Client: Which surface of this Bifidobacteriaceae ferredoxin does the 89-residue minibinder cover?

Target: MARIEKTFDDRDWFMIECDDPNCEQRFDDSQWYADEDDLLTDAKDEGWQILYKDEHPELERDMHYCPAHRLPECTTCTNIMIDPVGWKDGQCPECIKEEIPNERS

Starting binder: LAAVEKLYLLLREISPGYSAGTARRLAGRARNNAEKGMSVEDAFNEVVLTLLANMDEKQRRIVKRNYPIIRREVVSILKEVEASVKAHQ

In silico complex, binder last:
């Protein structure tokens, strides 16, 4: 679970954990935050990648990646590699199949 | 020392397990809250509750046993933060 909650003093507290399956890193040495927006803001400032389901409908939930495990972006269109199927040499499938060459100017 | 630096140092004394980064973020949040107009009392309560939420029960009891000293020192620094913020408004 990338977003973790607890109850303390009758209020909710929040923490995030890296969603890479081989990672257990939690932001800020497992610091519990009283406000989730403050948590995500601080995490982004420290290089975490936050992927919202509302912006990436292929996700089943919001995803959080530590700076060492950020998902790569397409070198051409900056789409994020959520599903690696079809990606090659850092390009997403849509950019690989495009028949119109990229213009430099 | 700026008042925020004094708060950072005190937070590390109260919670020796905090990294420098964690302690600085909490101290900086106190300045941000003062800029938003949070009272010294509310700022103190937010800092202490955050510390307690991040401690085990043994550590919480130590903080509670020393509460009058901790309150006096933290509130004194938060008043300095408030004064510094007001001087720049």

Consultant: The site spans the target's acidic helical residues Asp38, Asp42 and Glu46, a loop carrying Asp28, Gln31 and Tyr33, and strands presenting Lys6, Phe8, Arg11 and Trp13. All structures and outcomes here are computed predictions, not laboratory measurements. The starting binder, our first working design, has no reliably predicted placement on the target.

Client: Does the binder variant Arg25→Ser + Arg29→Tyr + Leu52→Lys retain, exceed or fall short of the working design's binding?

Consultant: It is predicted to fall short. Helix 2 loses two arginines, perhaps a drawback against an acidic target, while helix 3 gains a lysine. Neither design docks convincingly, so contacts cannot explain the result.

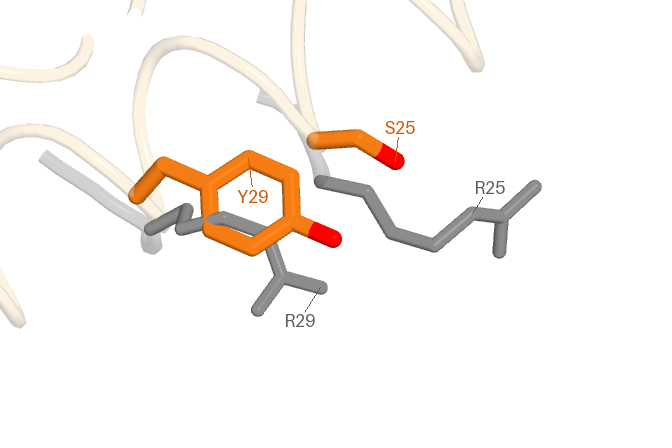
Arg25→Ser and Arg29→Tyr, with old side chains gray and new ones orange; target residues, otherwise blue, are too distant to draw. The close-ups each come from a single predicted structure, whose polar contacts are dashed; only those that persist from model to model count as bonds in the text.

Client: Does Arg29→Thr + Glu46→Val + Asn54→Leu strengthen or weaken the complex?

Consultant: It weakens the modelled complex. The binder gives up a positive charge on helix 2, and two polar side chains on helix 3 turn hydrophobic. Placement stays uncertain, and no single mutation can be blamed.

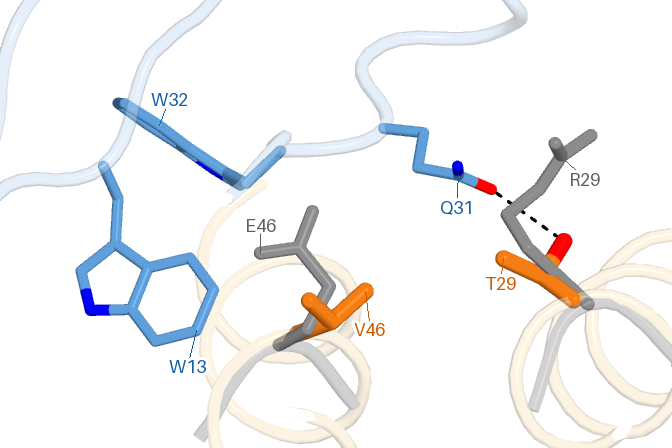
Arg29→Thr and Glu46→Val, with target Trp13, Gln31 and Trp32.

Client: Say we put in Tyr18→Thr + Thr22→Asn + Thr50→Ile. Gain, loss or no real change?

Consultant: A predicted loss. A binder loop loses an aromatic ring, helix 2 gains an amide and helix 3 loses a hydroxyl, but there is no dependable interface to interpret.

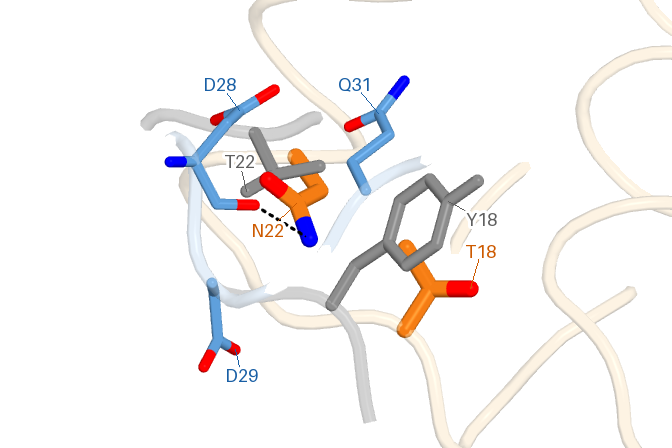
Thr22→Asn and Tyr18→Thr, with target Asp28, Asp29 and Gln31.

Client: Should I expect Tyr18→His + Thr22→Gln + Asn54→Gln to boost binding?

Consultant: No, expect a decline. All three side chains can still form hydrogen bonds, though with different reach. With the binder's position unresolved, the cause is unclear.

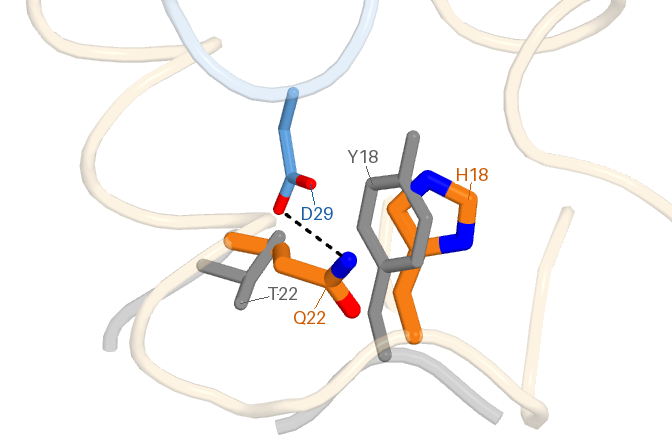
Thr22→Gln and Tyr18→His, with target Asp29.

Client: Describe the change in predicted affinity from Glu5→Leu + Met38→Val + Arg72→Glu.

Consultant: Predicted affinity falls. The mutations lie in helix 1, a loop and helix 4, and again no trustworthy contacts account for the drop. The start remains the working design.

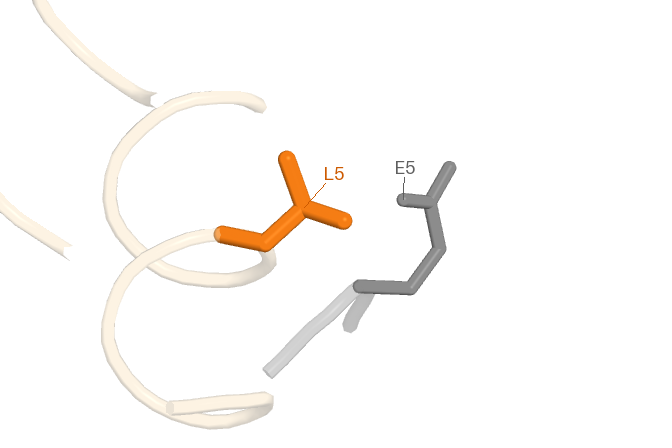
Glu5→Leu, with no target residue near enough to draw.

Client: Would Asn33→Trp be preferred over the working design for engaging the target?

Consultant: Yes, it is predicted to bind far better. The previously unsettled binder now takes a defined position, with Trp33 on helix 2 hydrogen bonding to target Asp38. The indole NH suits a carboxylate, and the rigid ring may present it better than asparagine presents its amide, though one bond may not explain so large a gain. This mutation is carried forward.

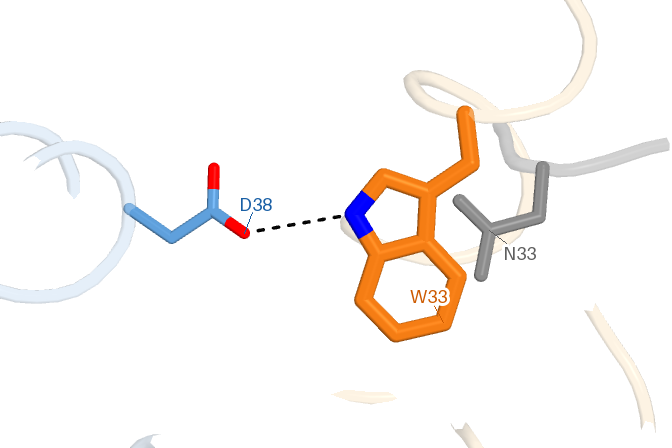
Asn33→Trp, with target Asp38.

Client: Does adding Asn32→Arg match, exceed or fall short of that binding?

Consultant: It exceeds it in the predictions. Binder Asn32, on helix 2, has no lasting target contact, whereas arginine forms salt bridges with target Asp38 and Asp42. Its length and positive charge probably let it engage acids that asparagine cannot reach. It joins the working design.

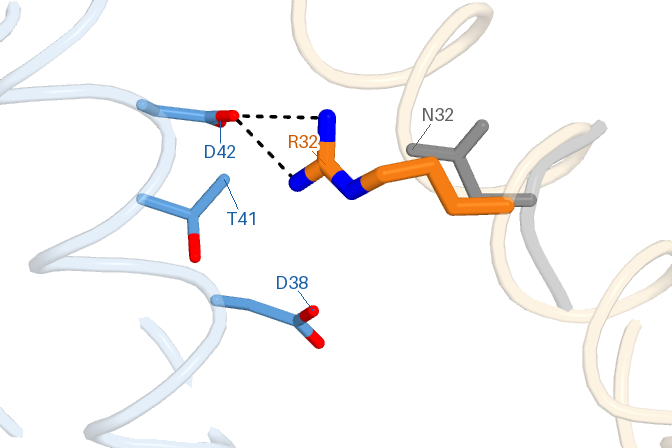
Asn32→Arg, with target Asp38, Thr41 and Asp42.

Client: Does Leu52→Tyr make the complex stronger or weaker?

Consultant: Neither, as modelled. Both leucine and tyrosine at this helix 3 position rest against target Phe8. A close approach between the like charges of binder Arg60 and target Lys6 also disappears, without evident net benefit. Leu52 stays.

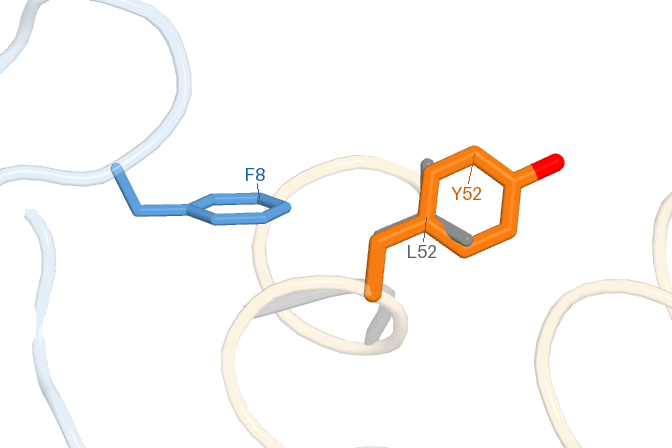
Leu52→Tyr, with target Phe8.

Client: Suppose we introduce Arg29→Glu. Gain, loss or no real change?

Consultant: A large predicted loss. From helix 2, Arg29 hydrogen bonds to target Tyr33, lies against Tyr33 and Asp38, and forms a salt bridge with Asp42. With glutamate, the binder no longer docks reliably. Reversing the charge likely turns attraction to those acids into repulsion.

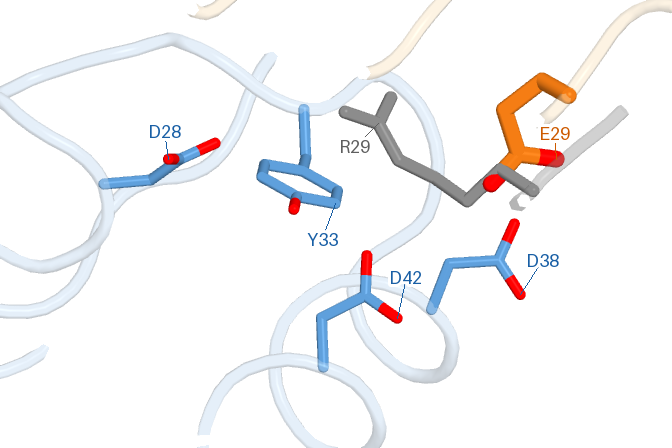
Arg29→Glu, with target Asp28, Tyr33, Asp38 and Asp42.

Client: Is a boost likely from Arg29→Asn + Thr50→Met + Leu52→Gln?

Consultant: No, expect a steep decline. In the working design, Arg29 holds its network while Thr50 and Leu52 touch target Trp13 and Phe8, respectively. The variant has no settled placement. Losing arginine plausibly contributes, but the three effects cannot be separated.

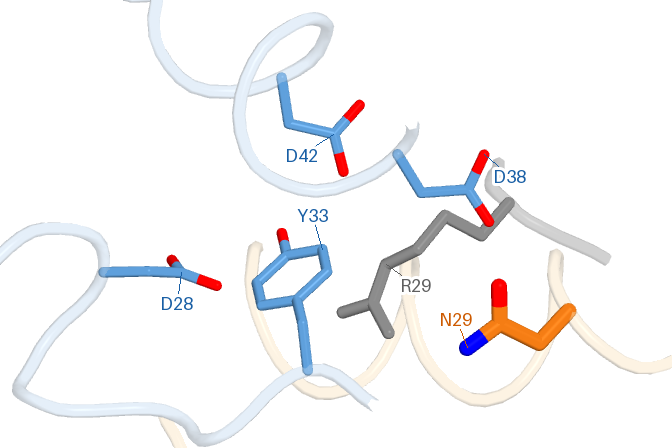
Arg29→Asn, with target Asp28, Tyr33, Asp38 and Asp42.

Client: What happens to predicted affinity with Thr22→Tyr?

Consultant: Predicted affinity falls sharply. Thr22, on helix 2, hydrogen bonds to target Asp28 and sits against Gln31. Tyrosine touches both but loses that bond, and binder Tyr18 and Asn54 lose their hydrogen bonds to target Gln31. The bulky ring seems to disrupt a closely fitted polar cluster.

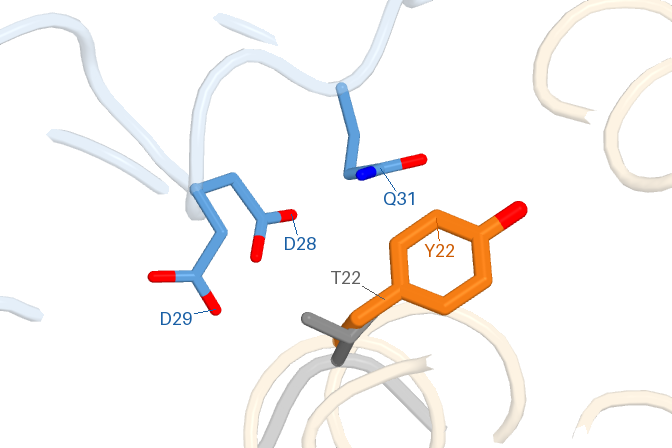
Thr22→Tyr, with target Asp28, Asp29 and Gln31.

Client: Would Ala2→Ser + Tyr8→Ala + Ala34→Ile be preferred over the working design?

Consultant: Yes, its computed binding is better. These positions, in the binder's opening loop, helix 1 and helix 2, make no persistent target contact before or after, so contacts do not explain the gain. An effect on the binder's own fold is possible. All three are carried forward, with none individually credited.

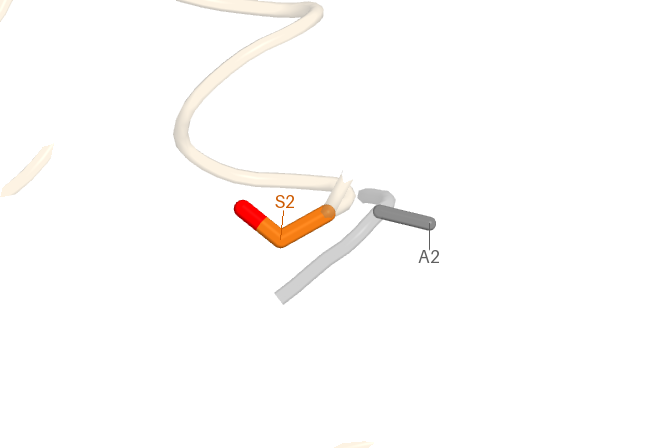
Ala2→Ser, with no target residue near enough to draw.

Client: Does Arg29→Thr retain, exceed or fall short of the updated working design's binding?

Consultant: It is predicted to fall short. Threonine only grazes target Asp38 and Asp42, giving up arginine's salt bridge and its hydrogen bond to target Tyr33. Elsewhere, binder Thr22 gains packing against target Asp28, while binder Arg25 loses packing against target Glu46. A short, neutral side chain apparently cannot do arginine's job.

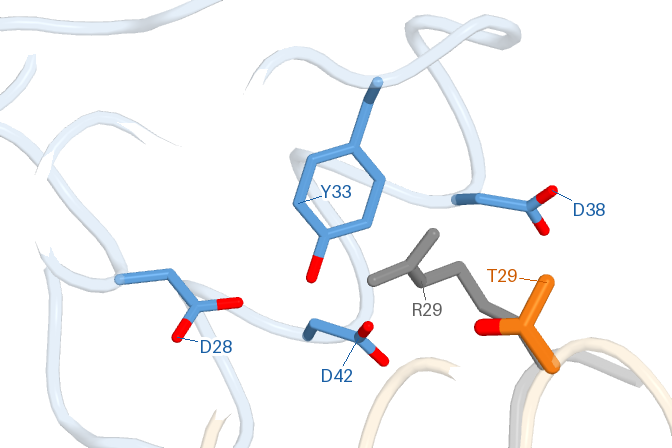
Arg29→Thr, with target Asp28, Tyr33, Asp38 and Asp42.

Client: Does Leu52→Lys strengthen or weaken the complex?

Consultant: It is expected to do neither. Lysine lies against target Phe8 as leucine does, presumably through the hydrocarbon stretch of its side chain. Together with the tyrosine result, this suggests a tolerant position. The working design keeps leucine.

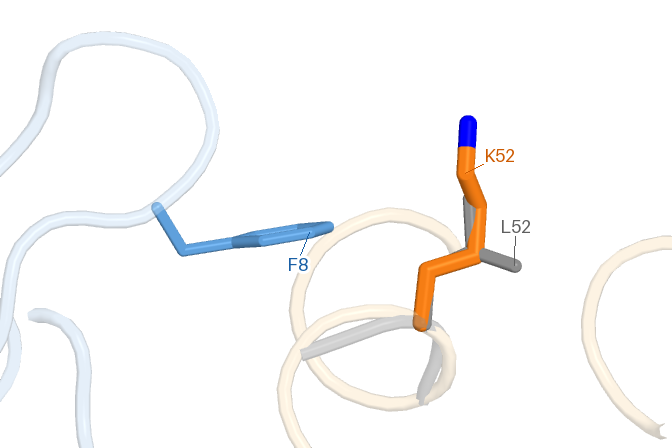
Leu52→Lys, with target Phe8.

Client: Say we build in Arg29→Tyr + Leu49→Glu + Arg60→Met. Gain, loss or no real change?

Consultant: A large predicted loss, with no dependable docking left. Beyond Arg29's network, the variant replaces Leu49, which nestles from helix 3 against target Phe8, Asp9, Arg11 and Trp13, and Arg60, which touches Phe8 from helix 4. A carboxylate probably fits poorly between those aromatic rings, but its share of the loss is not isolated.

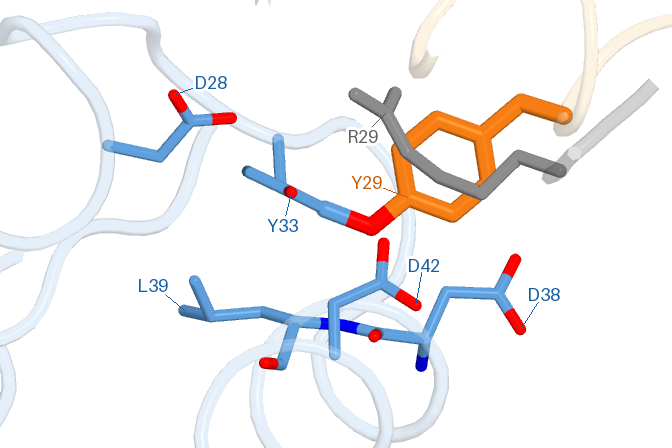
Arg29→Tyr, with target Asp28, Tyr33, Asp38, Leu39 and Asp42.

Client: Should I expect Arg60→Ile to boost binding?

Consultant: No, expect no real change. Arg60 leans on target Phe8 but sits near the positive target Lys6, while isoleucine makes no consistent contact. Relief of repulsion may offset lost packing, or both may matter little. Arg60 stays.

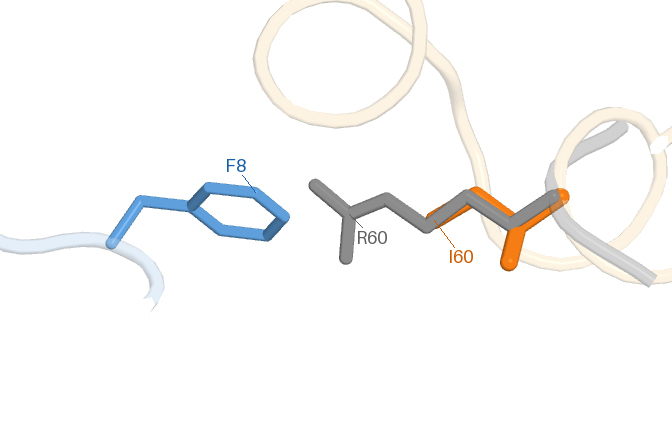
Arg60→Ile, with target Phe8.

Client: Which design comes out best overall?

Consultant: The one carrying Ala2→Ser + Tyr8→Ala + Asn32→Arg + Asn33→Trp + Ala34→Ile. It is predicted to bind far better than the start, with a confidently modelled interface.

Its sequence: LSAVEKLALLLREISPGYSAGTARRLAGRARRWIEKGMSVEDAFNEVVLTLLANMDEKQRRIVKRNYPIIRREVVSILKEVEASVKAHQ

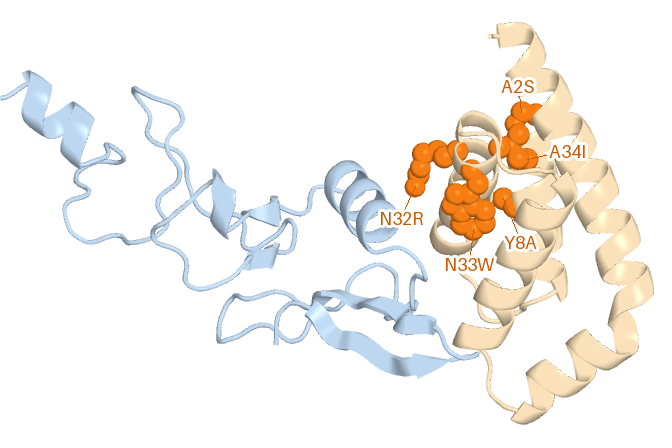
The final complex, with the target pale blue, the binder pale orange and side chains that differ from the start as orange spheres.

Client: What does this target want from a binder?

Consultant: The predictions favor long, positive side chains and hydrogen bond donors on helix 2, facing the target's acids. Single mutations best support binder Trp33 at target Asp38, Arg32 at Asp38 and Asp42, and Arg29 at Tyr33 and Asp42. Binder Arg25 also forms salt bridges with target Asp28 and Glu46, though it is never varied alone.

At the target's loop, they favor a small polar residue at binder position 22, bonding to target Asp28 and leaving room for binder Tyr18 and Asn54 to bond to target Gln31. Along the strands, binder Leu49, Thr50 and Ala53 cover the target's Phe8 and Trp13 patch, and binder Glu46 pairs with target Arg11, although their individual importance is less certain. Binder positions 52 and 60 accept the single substitutions considered.

The predictions argue against an acidic or short side chain at binder position 29, a bulky ring at 22 and, more tentatively, a negative charge at 49.